# Reading a nanobody's interface with a VapC-family toxin

The target is a VapC-family toxin of a type II toxin-antitoxin system from Planctomycetia; the sequence may be a single domain of it. The binder is a nanobody of 113 residues.

Target sequence: MIFLDTDHFSVATRRHDSKHATLCEQLRNATEPVFLPVVTVEEQLRGWLAQIHAARDEGRRVDGYRKLIRLIEVLPDWDVVPWDVEAAEEFIRQRKQGVRIGSQDLRIASLAITHDAILLTRNAKDFSRVVGLRFQSWLD

Starting binder sequence: DVQLQASGGGSVQAGGSLRLSCVASQNIDDFYAMGWYRQVPGSQRERVALIKFNRISIAGSVEGRFTISRDNAKNSIYLQMNNLKPEDSAVYYCRARDGYSYWGQGTQVTVSS

Predicted complex (target, then binder):
């Protein structure tokens, strides 16, 4: 199983990103199926909600709502991995072992560990601290 | 700016076969997903088949009867429909996704008993 973080999901769903074609080709040539952690979905939603709330005029608010609607339209194409008890237990175990990265990053990592998935991420600095996580970047 | 042309619809008797084609105006490697949808008047469009990266998904109602494929050299996807039933009668649409959604014009499939 291959799990996408926010950066990889954004590139895969943004045609005009300079890395879009290369990432999609690599994902197409991969032998393992591609999944989207629900925490990645939450981060996307949180980002657009923050833009909508911070908008200083209705033109920017229209843009924020368009992006939210586009996300809602994209998600049915994806296999979303839910947060579950096994991932929550892994999260607690990592915290008890002293792993101190952001909670949402550790939740994504915990899902990846319990599914024996490779996480695609650009955040090697934080994720290198998580014991038992397989990760790499396809955007560097 | 993206155009999809669907073709291959028609009338057939129950138990028959049809093959739908969808040709894209650009390299289909630019899409993370392509698929087939169908719509009966008065209903929502329903997904019939999807290719997302390296995976194929087929709707349960047509599993074992319909097959989706792609041909990158022809910028095309296909829907092979076997053992057709009257309930498969609908307008069939192809769709492509790169973050935005692009729809082809529909092609009518009519299956008579």
């Amino acid at each position: 199983m291959i799990f996408l973080d926010t950066d990889h999901f954004s590139v895969a769903t943004r045609r005009h990103d300079s890395k879009h074609a290369t990432l999609c080709e690599q994902l197409r040539n991969a032998t393992e199926p591609v999944f989207l952690p629900v925490v990645t979905v939450e981060e996307q939603l949180r980002g657009w909600l923050a833009q909508i709330h911070a908008a200083r005029d209705e033109g920017r608010r229209v843009d924020g709502y368009r992006k939210l609607i586009r996300l809602i339209e994209v998600l049915p194409d994806w296999d979303v991995v839910p947060w579950d008890v096994e991932a929550a237990e892994e999260f607690i175990r990592q915290r008890k072992q002293g792993v101190r990265i952001g909670s949402q990053d550790l939740r994504i990592a915990s899902l990846a560990i319990t599914h024996d998935a490779i996480l695609l991420t650009r955040n090697a600095k934080d994720f290198s601290r998580v014991v038992g996580l397989r990760f790499q970047s396809w955007l560097d | 700016d993206v155009q999809l042309q669907a073709s291959g619809g028609g009338s057939v008797q129950a138990g028959g076969s049809l093959r739908l084609s969808c040709v894209a105006s650009q390299n289909i490697d630019d899409f993370y997903a392509m698929g087939w949808y169908r719509q009966v008047p008065g209903s929502q469009r329903e997904r019939v088949a999807l290719i997302k990266f390296n995976r194929i998904s087929i709707a349960g109602s047509v599993e074992g009867r319909f097959t989706i494929s792609r041909d990158n050299a022809k910028n095309s996807i296909y829907l092979q429909m076997n053992n057709l039933k009257p309930e498969d009668s609908a307008v069939y649409y192809c769709r492509a996704r790169d973050g935005y959604s692009y729809w082809g014009q529909g092609t009518q499939v009519t299956v008579s008993s």

Both chains are numbered sequentially from their first residue, so the binder's numbers don't follow an antibody scheme. The structures and outcomes here are all computed: they are a structure-prediction model's reasonable guesses, and nothing has been measured.

The site on the target mixes helices and loops. It has basic residues (R14, R15, R28, R70), acidic ones (E73, D77, D79) and a greasier area around C24, L27, V34 and W78. In the starting model, the binder's CDR1 reaches R28, H20 and D77 through D29, D30 and Y32. In CDR2, F53 packs among C24, L27, R28, V34 and W78, while K52 pairs with D79. In CDR3, D98 pairs with R15, R97 with D77, and Y100 lies on R70.

## M34→L + S57→K

Consider M34→L in CDR1 together with S57→K in CDR2, both made in the starting design. Do they raise, lower, or preserve binding to the target?

Result: The pair is predicted to raise it, and this variant becomes the parent. Position 34 has no steady contact with the target before or after. S57 had none either, but K57 forms a salt bridge with the target's D79. A positive charge facing an acid plausibly helps, though the two mutations were never separated.

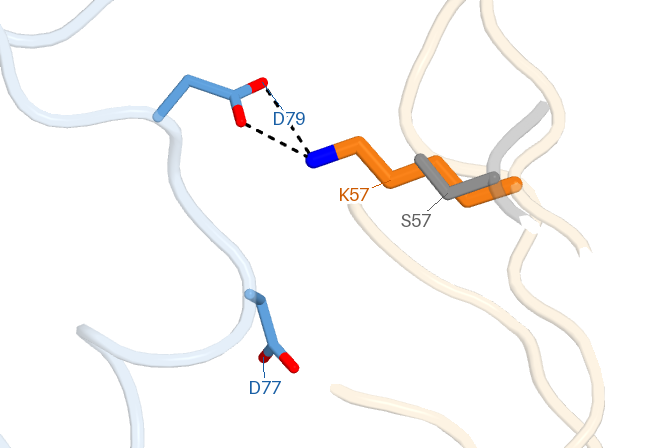
S57→K in close-up, with the old side chain in gray, the new one in orange, and the target's D77 and D79 in blue. Dashes in these pictures mark polar contacts in a single prediction; the discussion ignores those that don't recur across predictions.

## R95→N

If you tried R95→N, in the binder's CDR3, what outcome for binding would you anticipate?

Result: A decline is predicted, so the parent stays. In the parent, R95 forms a salt bridge with the target's D77; N95 has no steady contact. Asparagine carries no charge to offer that acid, which probably explains much of the loss. Nearby, K52 gains a hydrogen bond to the backbone of D77 but no longer packs on W78, and R97 leaves V74.

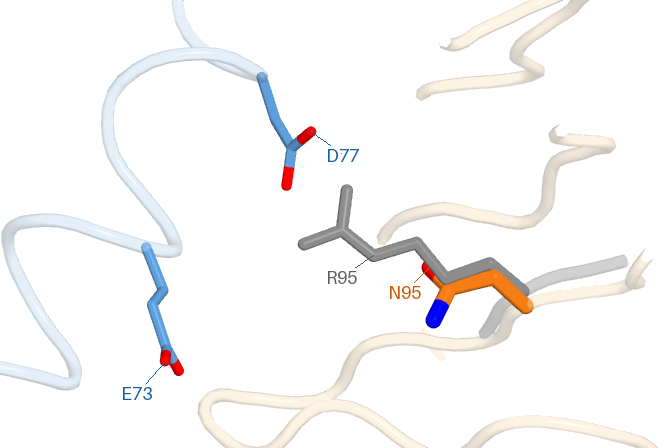
R95→N in close-up, with the target's E73 and D77.

## N54→L

How should the N54→L variant, changed in CDR2, be ranked against the parent in binding the target?

Result: Far below it, by prediction, and the parent stays. N54 packs on the target's R28, and its side chain hydrogen-bonds to the backbone of A30 and E32. The model finds no placement it trusts for the leucine variant, so there are no new contacts to read. Leucine can't make hydrogen bonds through its side chain, a likely part of the problem.

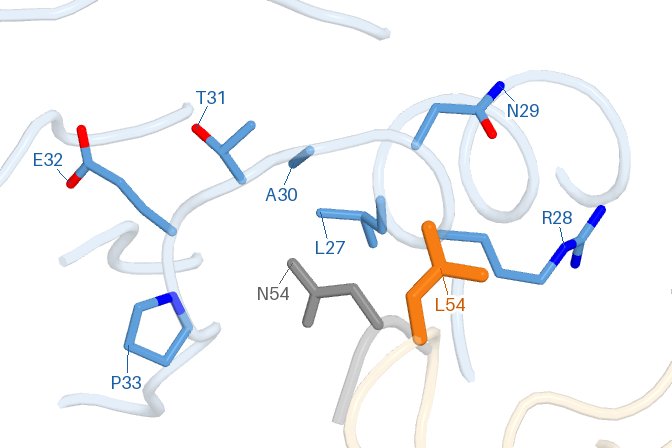
N54→L laid onto the earlier design's pose, near the target's R28, A30, E32 and P33.

## Y32→V + R95→K

Consider Y32→V in CDR1 with R95→K in CDR3. Do they raise, lower, or preserve binding to the target?

Result: They are predicted to lower it greatly, and the parent stays. Y32 packs on the target's T13, D77 and W78 and hydrogen-bonds to D77, while R95 pairs with D77. The variant's pose is too uncertain to interpret. Valine lacks tyrosine's aromatic ring and hydroxyl, whereas lysine at least keeps the positive charge, but this test can't divide the blame.

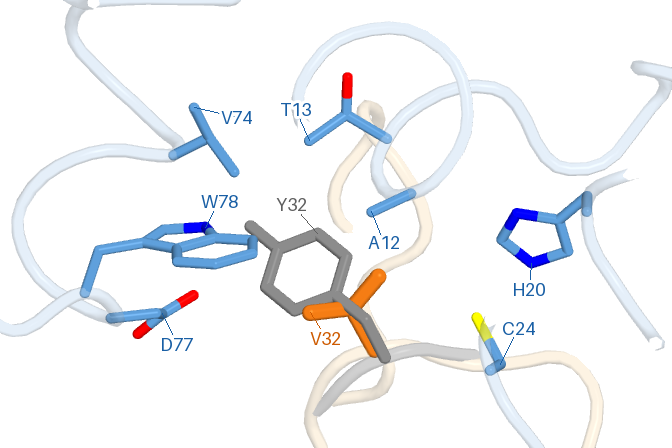
Y32→V in close-up, with the target's T13, D77 and W78 among the residues drawn.

## D98→Y + G99→L

If you tried D98→Y and G99→L, neighbors in CDR3, what outcome for binding would you anticipate?

Result: A large decline is predicted, so the parent stays. D98 packs on the target's R15 and forms a salt bridge with it, and G99 shares a backbone-to-backbone hydrogen bond with T13. No reliable pose emerges for the variant. Tyrosine brings no negative charge for R15, a plausible cost, but G99→L may contribute too.

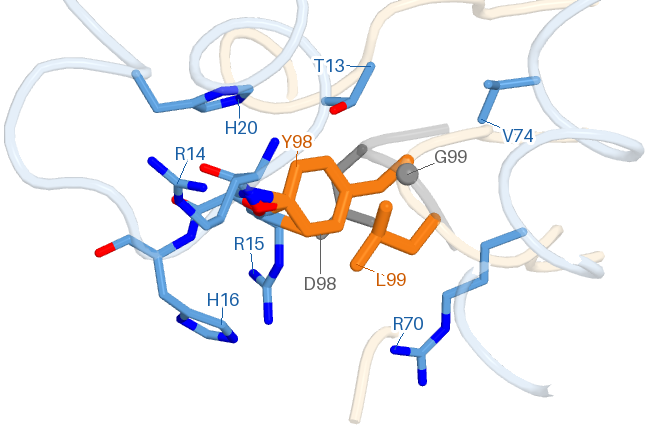
D98→Y and G99→L in close-up, with the target's T13, R15 and R70 among the residues drawn.

## Y100→K

How should the Y100→K variant, changed in CDR3, be ranked against the parent in binding the target?

Result: Far below it, the model predicts, and the parent stays. Y100 packs on the target's R70 and hydrogen-bonds to it. With lysine, the model can't settle on a binding pose. The swap would put a positive charge where the parent meets an arginine, so repulsion is a reasonable suspect.

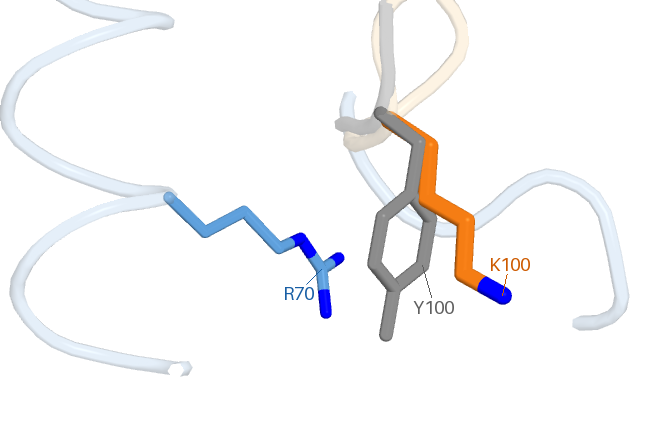
Y100→K laid onto the earlier design's pose, with the target's R70.

## N54→Q + D98→Y

Consider N54→Q in CDR2 with D98→Y in CDR3. Do they raise, lower, or preserve binding to the target?

Result: They are predicted to lower it greatly, and the parent stays. The parent's N54 contacts R28 and the backbone of A30 and E32; its D98 pairs with R15. Once more the variant yields no dependable pose. Glutamine stays polar, while tyrosine gives up the charge facing R15, but the two effects can't be separated here.

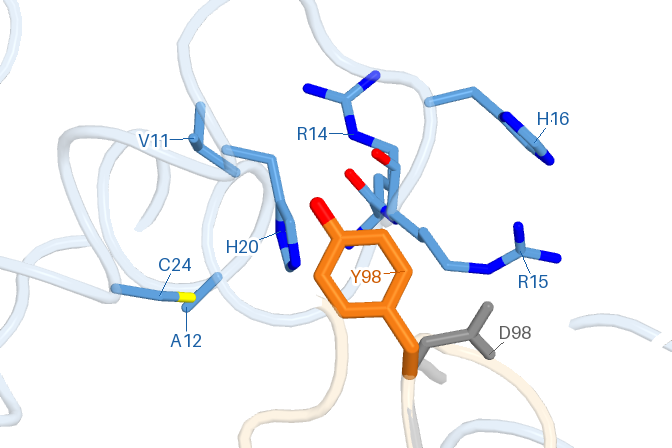
D98→Y laid onto the earlier design's pose, with the target's R15 and H16 among the residues drawn.

## N54→S

If you tried N54→S on its own in CDR2, what outcome for binding would you anticipate?

Result: Essentially no change is predicted, and the parent stays. S54 still packs on the target's R28, and its side chain now hydrogen-bonds to the backbone of R28 instead of A30 and E32. Keeping a small polar group may be enough here. K52 shifts as well, trading its packing on D77 and W78 for a hydrogen bond to the backbone of D77.

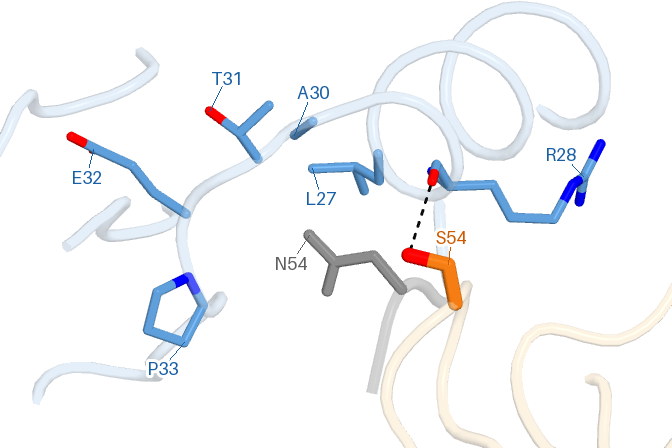
N54→S in close-up, with the target's R28, A30 and E32 among the residues drawn.

## D30→S

How should the D30→S variant, changed in CDR1, be ranked against the parent in binding the target?

Result: Below it, by prediction, so the parent stays. The backbone hydrogen bond from position 30 to the target's H20 survives, but the packing on R15 is gone. Serine also removes a negative charge close to that arginine, which may account for some of the loss. Elsewhere, F53 no longer packs on R28, and G99 loses its hydrogen bond with T13.

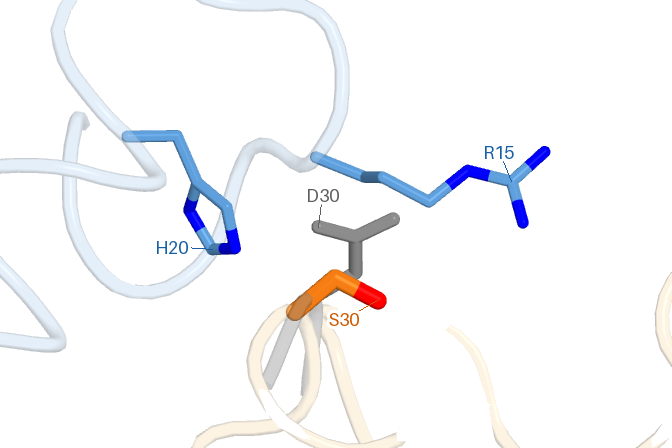
D30→S in close-up, with the target's R15 and H20.

## K52→M

Consider K52→M in CDR2. Does it raise, lower, or preserve binding to the target?

Result: It is predicted to raise it, and this variant becomes the parent. K52 packed on the target's D77 and W78, paired with D79 and hydrogen-bonded to the backbone of V34. M52 keeps only the packing. Counting contacts wouldn't suggest a gain, but an uncharged, greasy side chain may suit W78 better. K57, meanwhile, adds a hydrogen bond to the backbone of D77.

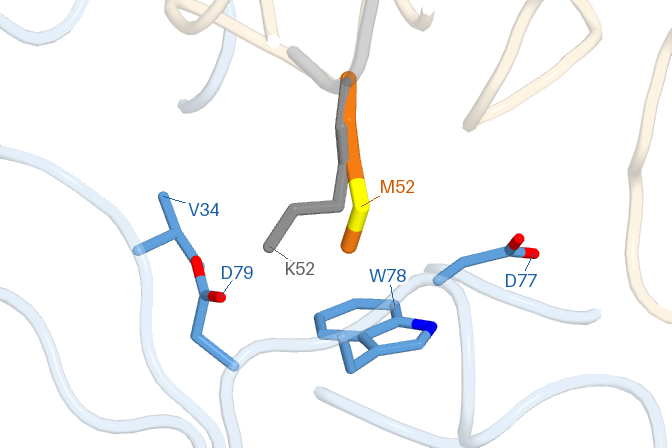
K52→M in close-up, with the target's V34, D77, W78 and D79.

## D98→Q

If you tried D98→Q alone in CDR3, what outcome for binding would you anticipate?

Result: A large decline is predicted, and the parent stays. D98's salt bridge with the target's R15 disappears, and Q98 has no steady contact. Glutamine is polar but neutral, so it can't replace the charge pairing. The damage spreads: D30 leaves R15, and Y32 loses both its packing on D77 and its hydrogen bond to it.

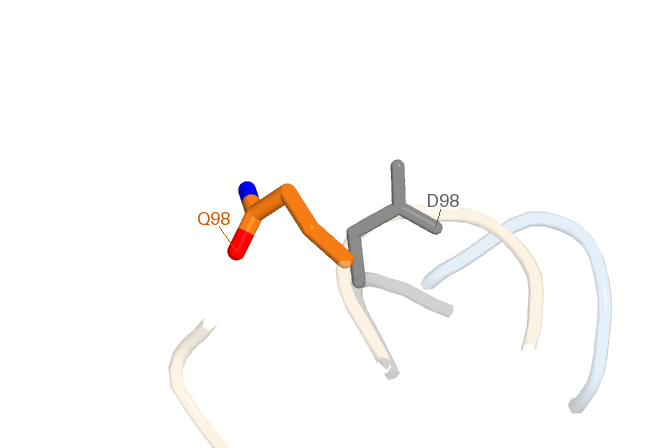
D98→Q in close-up, with the old binder laid onto the new pose and no target residue drawn.

## R55→S

How should the R55→S variant, changed in CDR2, be ranked against the parent in binding the target?

Result: About level with it, the model predicts, so the parent stays. R55 packs on the target's P33 and pairs with D79; S55 only grazes P33. Losing a salt bridge at so little predicted cost suggests this one isn't essential, perhaps because K57 also offers D79 a positive charge.

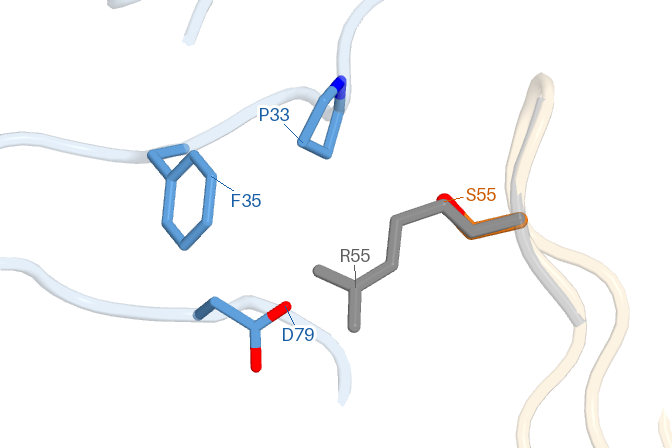
R55→S in close-up, with the target's P33, F35 and D79.

## G99→D

Consider G99→D in CDR3. Does it raise, lower, or preserve binding to the target?

Result: It is predicted to raise it, and this variant becomes the parent. G99 had only marginal contact with the target's T13, R70 and V74. D99 forms a salt bridge with R70 and a backbone-to-backbone hydrogen bond with T13. Placing an acid by a basic residue is the likely benefit, and it seems to outweigh R97's lost salt bridge with D77.

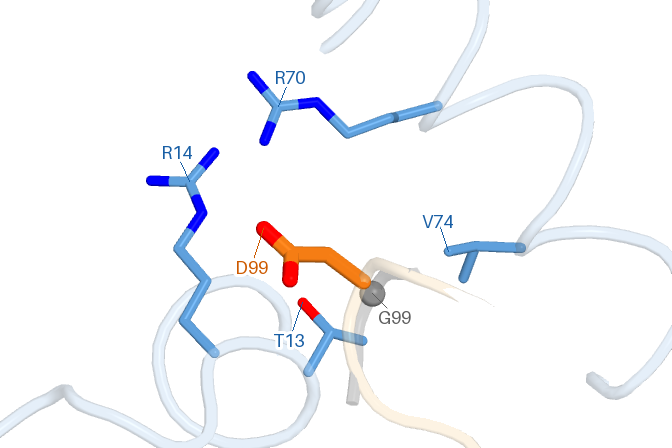
G99→D in close-up, with the target's T13, R14, R70 and V74.

## D98→E + Y100→E

If you tried D98→E and Y100→E together in CDR3, what outcome for binding would you anticipate?

Result: A decline is predicted, so the parent stays. E98 keeps the packing and salt bridge with the target's R15 and adds a hydrogen bond to its backbone. E100 pairs with R70 but no longer packs on it. The lost aromatic ring may matter, though the mutations weren't separated. R97 gains a salt bridge with E73, while Y102 loses its hydrogen bond to R15.

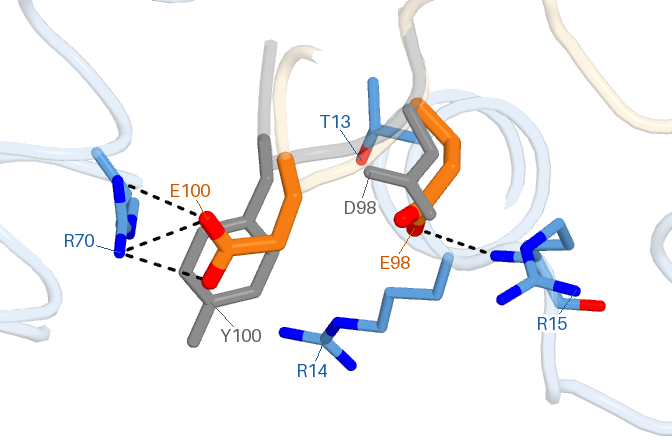
D98→E and Y100→E in close-up, with the target's T13, R14, R15 and R70.

## R97→M

How should the R97→M variant, changed in CDR3, be ranked against the parent in binding the target?

Result: Level with it, by prediction, and the parent stays. In this parent, R97 packs on the target's E73 and V74 without a salt bridge. M97 packs on V74 and D77, so a greasy side chain appears to serve about as well. Around it, Y32 swaps its D77 contacts for a hydrogen bond to W78, R47 pairs with D77, Y37 hydrogen-bonds to D77, and F53 leaves C24.

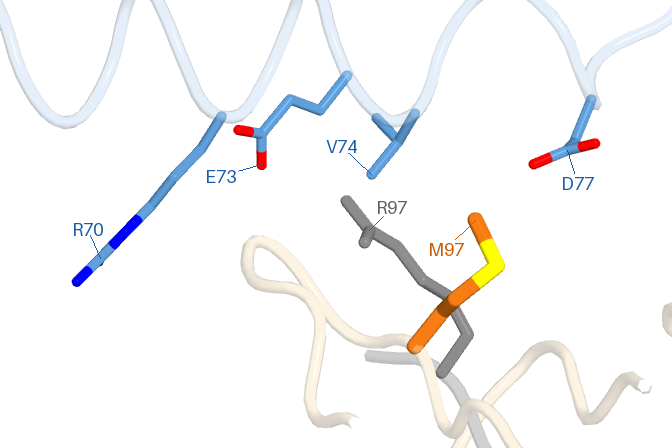
R97→M in close-up, with the target's R70, E73, V74 and D77.

## Y32→H

Consider Y32→H in CDR1. Does it raise, lower, or preserve binding to the target?

Result: It is predicted to lower it, and the parent stays. Y32 packs on the target's T13, D77 and W78 and hydrogen-bonds to D77. H32 still packs on T13 and W78 and hydrogen-bonds to W78, but loses D77. Histidine's smaller ring may simply cover less. R47 gains a salt bridge with D77, without rescuing the prediction.

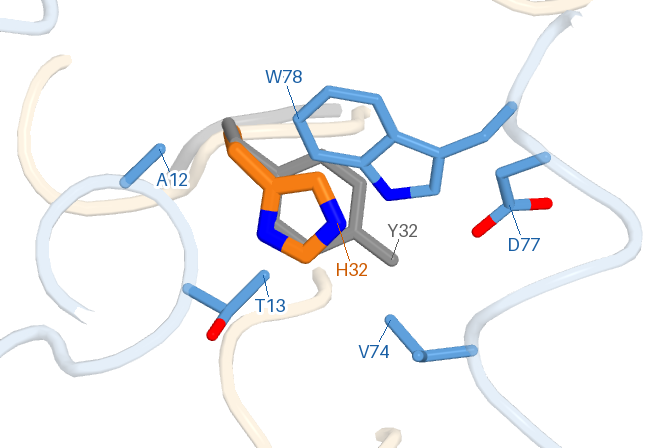
Y32→H in close-up, with the target's T13, D77 and W78 among the residues drawn.

## Y102→Q

If you tried Y102→Q, near the end of CDR3, what outcome for binding would you anticipate?

Result: A decline is predicted, so the parent stays. Y102 hydrogen-bonds to the target's R15, while Q102 has no steady contact. Glutamine is polar too, so polarity alone evidently doesn't hold this spot. Nearby, R95 loses its salt bridge with D77 as R97 gains one, R97 stops packing on E73 and V74, and R55 packs on P33.

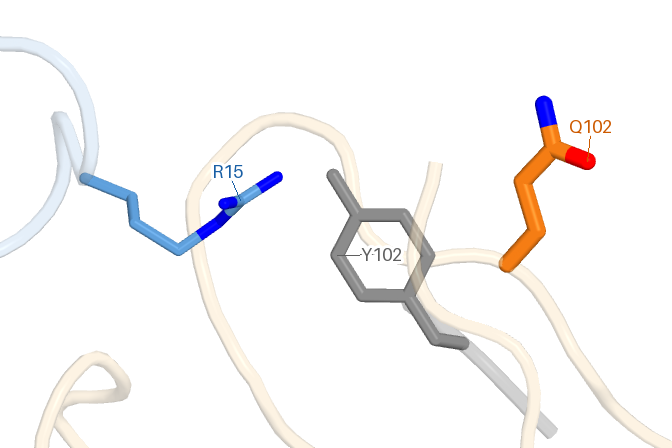
Y102→Q in close-up, with the target's R15.

## The best design

The overall best is the G99→D variant, which carries M34→L, S57→K, K52→M and G99→D. It is predicted to bind far better than the starting design, with a confidently modeled interface.

Final binder sequence: DVQLQASGGGSVQAGGSLRLSCVASQNIDDFYALGWYRQVPGSQRERVALIMFNRIKIAGSVEGRFTISRDNAKNSIYLQMNNLKPEDSAVYYCRARDDYSYWGQGTQVTVSS

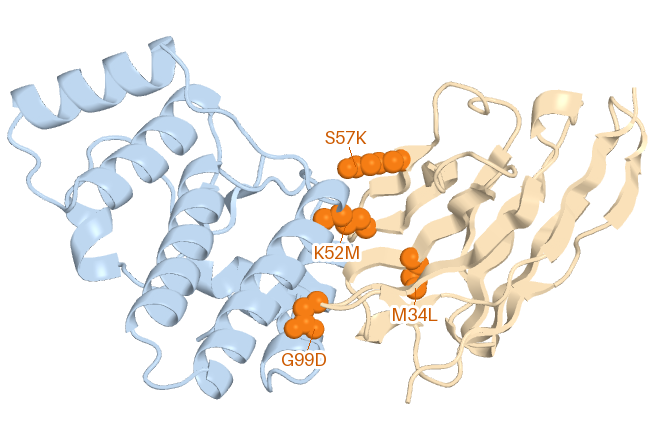
The whole final complex, with the target in pale blue, the binder in pale orange, and side chains that differ from the start as orange spheres.

## What this target wants from a binder

The predictions favor matching charge to charge. Facing the target's R15, position 98 wants an acid: neutral glutamine fails badly alone, and tyrosine fails in both its pairings. Glutamate keeps the contact, but was tried only alongside Y100→E. Aspartate at 99 suits R70, and D30 is worth keeping near R15.

On the acidic side, the predictions favor arginine at 95 for D77. Lysine at 57 is promising for D79, though it arrived with M34→L. Not every charge is precious: R55 can become serine, and R97 methionine, at little predicted cost.

Aromatic residues matter at 32, facing T13, D77 and W78, and at 100, over R70. Tyrosine is the best choice tried at each, and a positive charge at 100 is one to avoid. Y102 also earns its place beside R15. Position 52 favors greasy methionine against W78, whereas position 54 favors a small polar residue, asparagine or serine, over leucine. F53 and D29 make extensive modeled contacts, but no variant tested them, so their importance remains an inference.